Designing a minibinder against a Succinivibrio PD-(D/E)XK nuclease domain-containing protein

Target sequence, possibly one domain of the protein: TSFVIPNRVYENLFLDYCRMSIGYSADAYKDLSPMFEESADITPLLQIITEQIETKLNPQSLGKFTEMSLQLICDSIINNSIYRKLSSYTEFYTGKGFADIFVKNTYPNGHYFLLELKYLHKKDDSEAAVDAKLAEAREEIERYREGAVLKEKVGNHPLDCYAIVFVGSECRLCQKID

Starting binder, 76 residues: SAKDEFLDSIAMQGYFVAMRFEKSKGADAKKLKKEYSALLSRLKAFAKENLENQRARRLLRLFKVVKEYVFDDDDQ

Computed backbone of the complex, before any changes:
């Protein structure tokens, strides 16, 4: 046969299993209107991520928590938000590397987003370590936003780029990159 | 498409191997861990050859997280 309708049931089951494995439950839809509307404010997203880490993860899961875990939580919040105006794509190929998260927006004249997420465990917290993570995220963003694949997908939409550093459950830094 | 069929199959196999691994012991657990690693290797190869395939990237991320939290937890 030359025709097959994709079956995403097992992909979704695997996603749910993955969330359960990290100790994360994302049953409630969250309101990201300030992000997808004209203000393009990502603060609610950052607050929800903080809340999810603080309230939904047990100590053992936090010990295993990584940048990959953070990306999965962020992706889950965006893709399951109320009104469904935002779509998240993890490890998005830009043409100049893989951005952590690319976010598309169907709201009229809505901003697109490019997010680089860095994570430090509380035991590794230092001003130097945080600054190094921020510098790494900034360099990645400056390179990725020049990627031809990303530029094609963005088109004429505004693209807001953020370098974001979490320490434990705390969003320590969130810097918009030009 | 053949790419969608591959990804459907790899997602299904990965999910069931992981589910069976959690119910397994000894030699069966080792076999399932080896099967999972083989699936992950196949998905990595596919993703390397299909850089713009976002479905493949998403699945690869899921496979890696489950490997870390489920298959690699005996020592951590």
């Amino acid at each position: 046969t030359s025709f097959v309708i994709p079956n995403r049931v097992y992909e979704n089951l695997f996603l749910d299993y993955c969330r359960m494995s990290i100790g994360y439950s994302a049953d409630a839809y969250k309101d990201l209107s300030p992000m997808f509307e004209e203000s393009a404010d990502i603060t609610p997203l950052l607050q929800i991520i903080t809340e999810q880490i603080e309230t939904k993860l047990n100590p053992q899961s936090l010990g295993k928590f990584t940048e990959m875990s953070l990306q999965l939580i962020c992706d889950s919040i965006i893709n399951n938000s109320i009104y469904r105006k935002l779509s998240s794509y993890t490890e998005f190929y830009t043409g100049k590397g893989f951005a952590d998260i690319f976010v598309k927006n169907t709201y009229p004249n809505g901003h697109y987003f490019l997010l680089e997420l860095k994570y430090l465990h509380k035991k590794d917290d230092s001003e130097a370590a945080v600054d190094a993570k921020l510098a790494e995220a900034r360099e990645e963003i400056e390179r990725y936003r020049e990627g031809a694949v990303l530029k094609e997908k963005v088109g004429n939409h505004p693209l807001d780029c953020y370098a974001i550093v979490f320490v434990g459950s705390e969003c320590r830094l969130c810097q918009k990159i030009d | 498409s053949a790419k969608d069929e591959f990804l459907d199959s790899i997602a299904m196999q990965g999910y069931f191997v992981a589910m069976r691994f959690e119910k397994s012991k000894g030699a069966d657990a080792k076999k399932l861990k080896k099967e999972y690693s083989a699936l992950l290797s196949r998905l990595k190869a596919f993703a390397k050859e299909n850089l713009e395939n976002q479905r493949a990237r998403r699945l690869l991320r899921l496979f890696k997280v489950v490997k870390e939290y489920v298959f690699d937890d005996d020592d951590q």

The target site includes a largely hydrophobic helical face (Y10, F14, L15, Y17, C18), another helical patch (M68, Q71, L72), and a strand and loop running from S88 to Y93. Binder helix 1 lies against the first face, while helix 3 reaches across all three regions.

Nothing here is measured: the structures are computed, and each effect on binding is a prediction drawn from them. Every mutant is built on and compared with the baseline, the best design so far. Mutations always refer to the binder.

1. Problem: Is E5M+G14L predicted to outperform the starting design? Solution: No, it underperforms by a wide margin. In helix 1, E5 has no steady target contact and G14 only grazes target F14. The mutant cannot be placed reliably on the target. Leucine may crowd a space that suits glycine, though neither mutation is tested alone. The baseline stays.

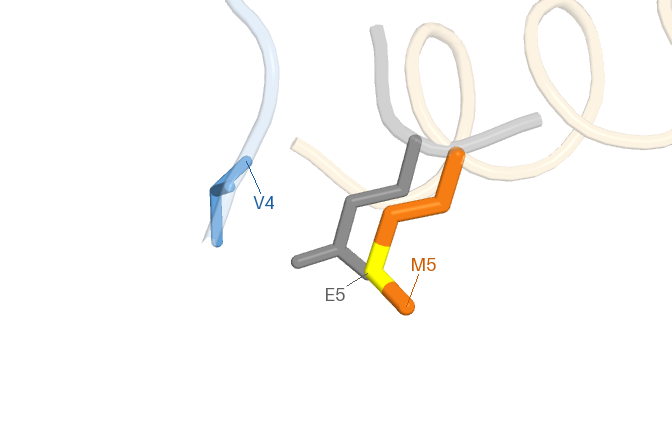
E5M near target V4, with the old side chain gray, the new one orange and the target blue. Only one of the repeated predictions is pictured each time, with dashes for its possible hydrogen bonds; a bond that most other predictions lack is treated as absent in the text.

2. Problem: With D4W+E22M, would predicted binding suffer? Solution: Yes, severely. In helix 1, D4 brushes target P6, while E22 rests against target Y17 and hydrogen-bonds to it. The mutant has no trustworthy bound arrangement, so its contacts cannot reveal the cause. Both mutations are dropped.

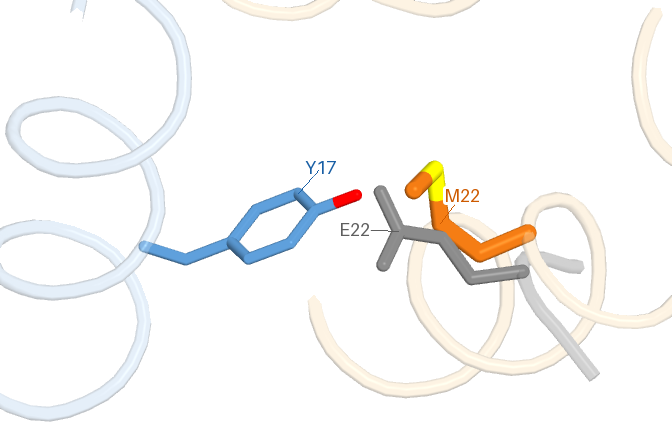
E22M beside target Y17.

3. Problem: Would choosing E5I+K64F give a better binder? Solution: No, a worse one is predicted. Position 5 still lacks a steady partner, and position 64 in helix 3 meets target M68 as either residue. Nearby, binder V65 shifts from target C18 to L72, and binder Q54 loses target Y89. The aromatic ring may alter how the helix sits, but the cause is uncertain. The baseline stays.

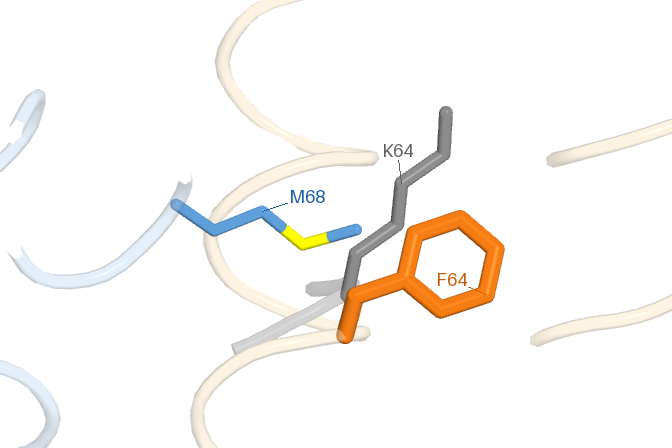
K64F beside target M68.

4. Problem: Is the predicted effect of M19V+R61L on affinity enhancing, neutral or detrimental? Solution: Strongly enhancing. In helix 3, R61 touches target M68 and hydrogen-bonds to Q71. Leucine gives up that bond but nestles among target M68, Q71, L72 and T90, a partly greasy pocket that plausibly prefers it to a charged side chain. Position 19 keeps its contact with target Y17, and its share of the gain is unknown. This mutant becomes the baseline.

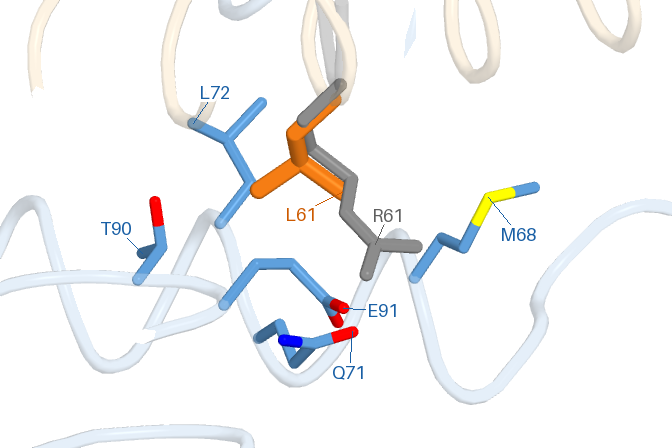
R61L with target M68, Q71, L72, T90 and E91.

5. Problem: Would E22P+L62V likely compromise the binder's hold? Solution: Unlikely; the hold is predicted to tighten. Proline loses the side-chain hydrogen bond to target Y17, but binder A18 now bonds to that tyrosine through its backbone and also touches target F14. At position 62, the smaller valine keeps target F14, L15 and C18 while releasing L72. Together they may let the binder settle closer to the hydrophobic face. Both join the baseline.

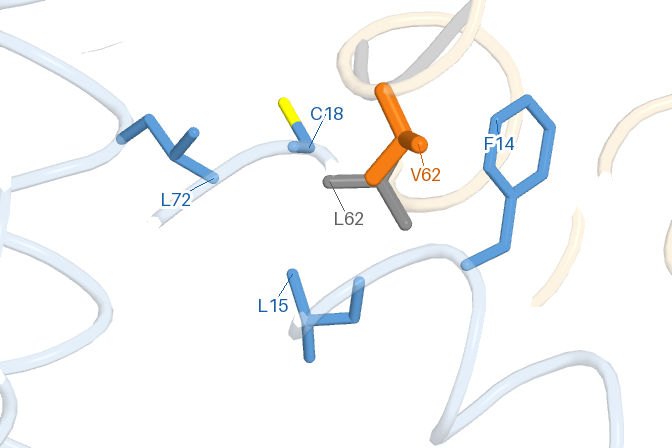
L62V with target F14, L15, C18 and L72.

6. Problem: Does R55F+L61V outperform the baseline at binding? Solution: No, it is predicted to underperform. In helix 3, F55 still touches target R8 and E11, shedding both the repulsion from R8 and the salt bridge to E11. V61 keeps target M68 and L72 but loses Q71 and T90, suggesting that valine underfills the pocket. Either mutation could contribute, and neither is kept.

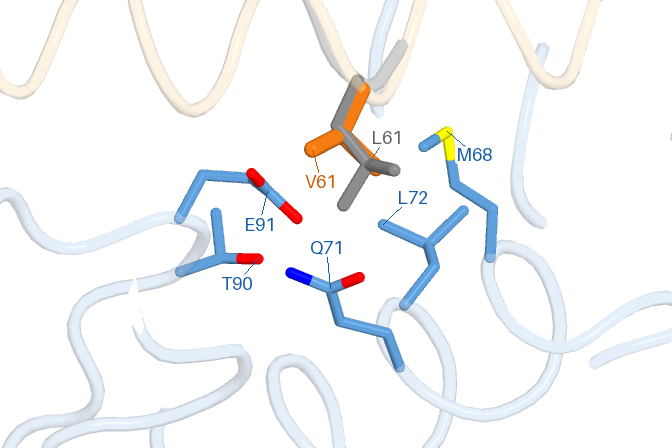
L61V with target M68, Q71, L72, T90 and E91.

7. Problem: If Y69N+D73A were made, would binding suffer? Solution: No, it is expected to hold steady. Late in helix 3, Y69 contacts target S21, I22, S61 and K64 and makes several hydrogen bonds, whereas asparagine retains only S21. Alanine removes the salt bridge from position 73 to target K64. These losses do not explain the even result, so the contacts may matter less than they appear to. The baseline stays.

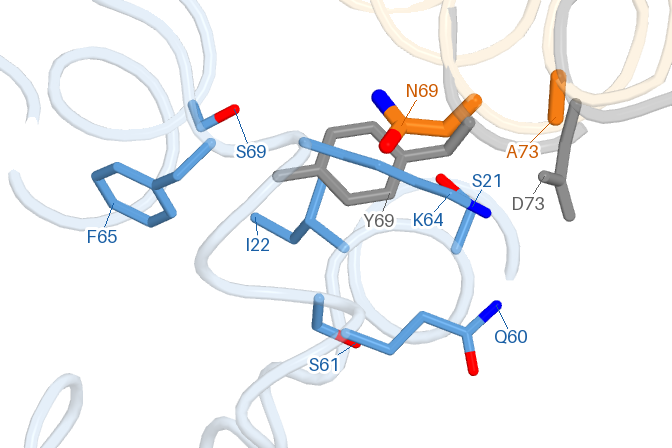
Y69N+D73A with target S21, I22, Q60, S61, K64, F65 and S69.

8. Problem: Would ordering A18D+L61N yield a better binder? Solution: No, the prediction is a far worse one. D18 keeps alanine's contacts but puts a charge against target F14 and Y17, and binder Y15 loses target Y17. Of leucine's partners, N61 retains only target M68. Both mutations bring polar groups to hydrophobic surfaces, where shedding water is probably costly. Both are discarded.

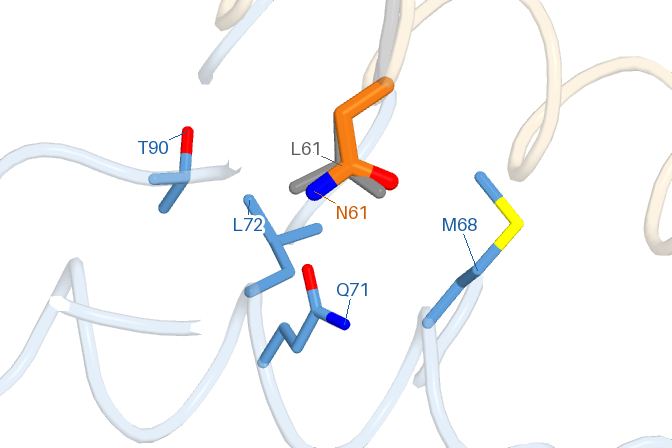
L61N with target M68, Q71, L72 and T90.

9. Problem: How should the computed effect of E52T+Y69N on affinity be classified? Solution: Neutral. Binder loop residue E52 leans on target V149, while threonine only skims V149 and Y93. N69 again keeps just target S21, and binder R57 gains a salt bridge to target E91. Neither original side chain seems essential. The baseline is unchanged.

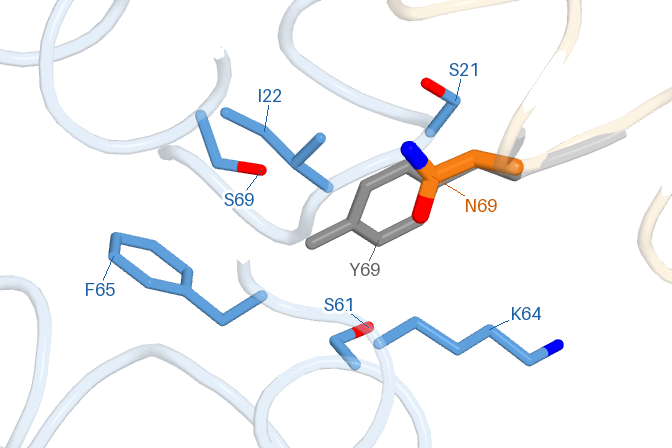
Y69N with target S21, I22, S61, K64, F65 and S69.

10. Problem: Is Y15K+K64M likely to compromise the binder's hold? Solution: Yes, the modelled hold weakens greatly. In helix 1, Y15 spreads across target Y10, L13, F14 and Y17, but lysine reaches only L13 and F14. Position 64 still meets target M68. Trading a broad ring for a flexible, charged chain in this aromatic cluster is the likelier cause, though it is not isolated. The baseline stays.

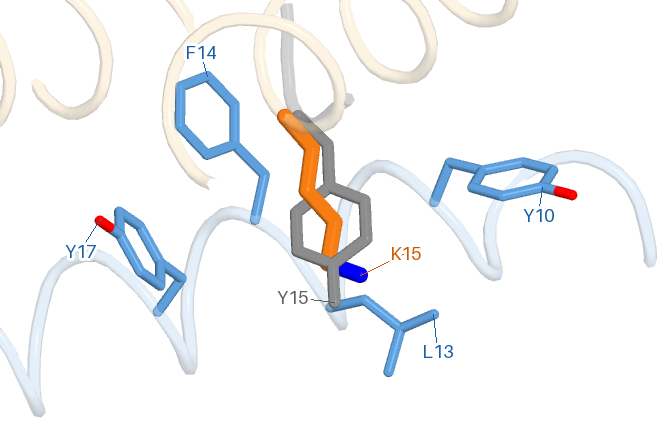
Y15K with target Y10, L13, F14 and Y17.

11. Problem: Does A18L+Y69D outperform the baseline in predicted binding? Solution: No, it falls far short. L18 still touches target F14 and Y17 but loses the backbone hydrogen bond to Y17, and binder Y15 and V19 lose that ring too, which suggests crowding. Of tyrosine's contacts, D69 keeps only a backbone hydrogen bond to target K64, and its charge may add a penalty. Neither mutation is kept.

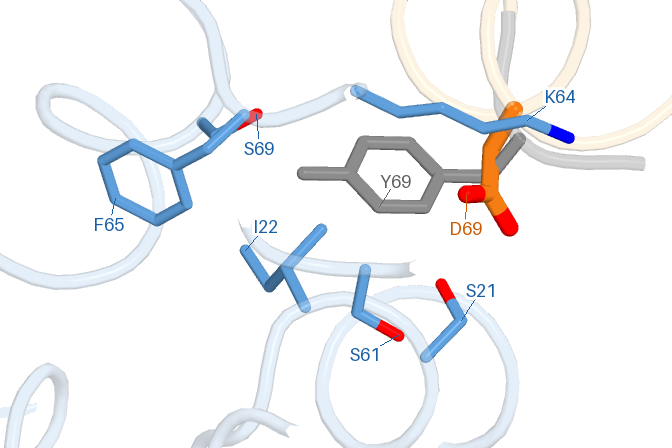
Y69D with target S21, I22, S61, K64, F65 and S69.

12. Problem: Would binding suffer under Q54S+D73E? Solution: No, it is predicted to stay level. Early in helix 3, Q54 lies against target Y89 and F92 and hydrogen-bonds to the T90 backbone, while the shorter serine hardly reaches the rings. E73 loses the salt bridge to target K64. New bridges from binder D74 to that lysine and from binder R57 to target E91 may compensate. The baseline stays.

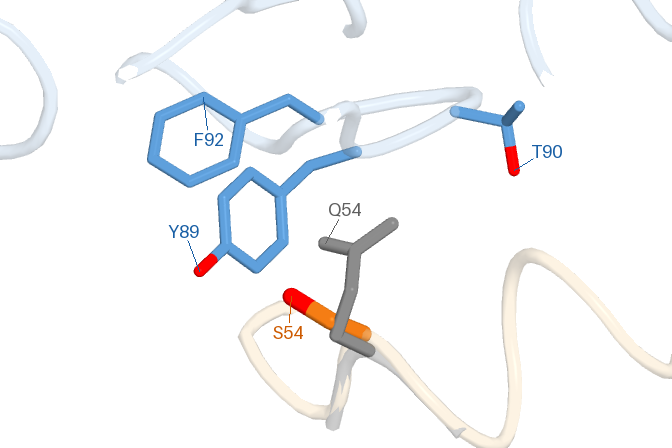
Q54S with target Y89, T90 and F92.

13. Problem: Would picking V19L+F63Y give a better binder? Solution: No, an equivalent one is expected. Position 19 contacts target Y17 and position 63 contacts target F14, both before and after, although binder A18 slips off F14. These conservative swaps probably preserve the aliphatic and aromatic surfaces involved. Neither is carried forward.

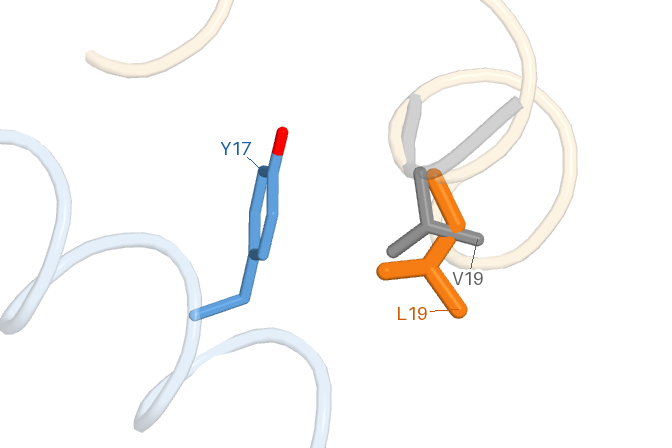
V19L beside target Y17.

14. Problem: Is E52I+Y69M enhancing, neutral or detrimental for modelled affinity? Solution: Neutral. I52 trades firmer contact with target V149 for a light touch on it and Y93. M69 covers target S21, I22, S61 and K64 as tyrosine does, but without the side-chain hydrogen bonds, again suggesting that those are dispensable. The baseline stays.

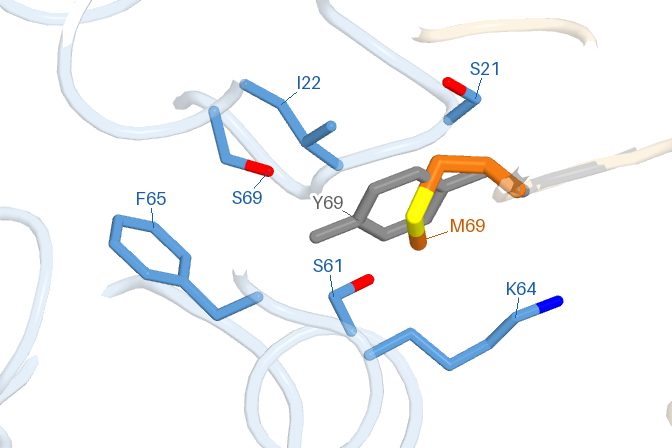
Y69M with target S21, I22, S61, K64, F65 and S69.

15. Problem: Would Q54N+R55D likely loosen the binder's hold? Solution: Unlikely; the predicted hold is about the same. N54 keeps target Y89 and the bond to the T90 backbone but loses F92. R55 pairs with target E11 beside the like-charged R8, and aspartate reverses this, pairing with R8 beside E11. Either charge meets both attraction and repulsion, which may explain the tie. The baseline stays.

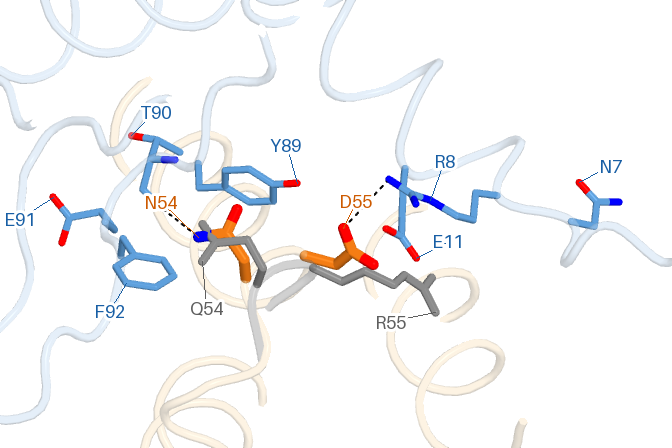
Q54N+R55D with target N7, R8, E11, Y89, T90, E91 and F92.

The best design is mutant 5, carrying M19V+E22P+R61L+L62V. It has a confidently modelled interface and is predicted to bind far better than the starting design.

Final sequence: SAKDEFLDSIAMQGYFVAVRFPKSKGADAKKLKKEYSALLSRLKAFAKENLENQRARRLLLVFKVVKEYVFDDDDQ

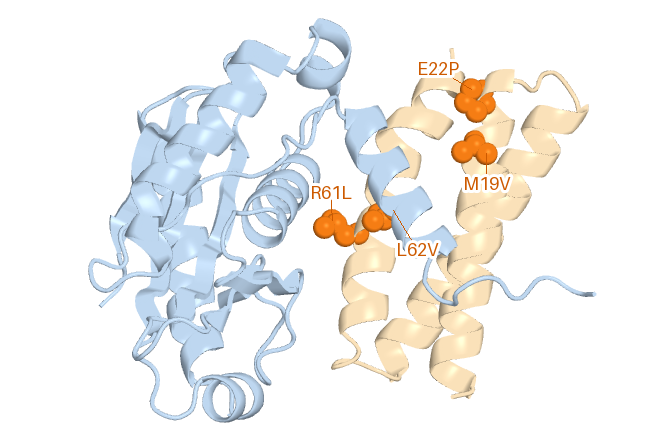
The final complex, with the target pale blue, the binder pale orange and side chains changed from the start as orange spheres.

What does this target want from a binder? Because the mutations come in pairs, preferences at single positions are inferences. The predictions favor a snug hydrophobic core: leucine at binder position 61 among target M68, Q71, L72 and T90, an aromatic ring at 15 across target Y10, L13, F14 and Y17, and a small, uncharged residue at 18. They also favor valine at 62 together with proline at 22, and accept valine or leucine at 19 and phenylalanine or tyrosine at 63.

Binder positions 52, 54, 55, 69 and 73 appear more forgiving, even when hydrogen bonds or salt bridges change. The predictions disfavor mutants with a shorter or polar residue at 61, lysine at 15, or bulk or charge at 18. Leucine at 14, phenylalanine at 55 or 64 and aspartate at 69 also warrant caution, since each appears only in a mutant predicted to bind worse.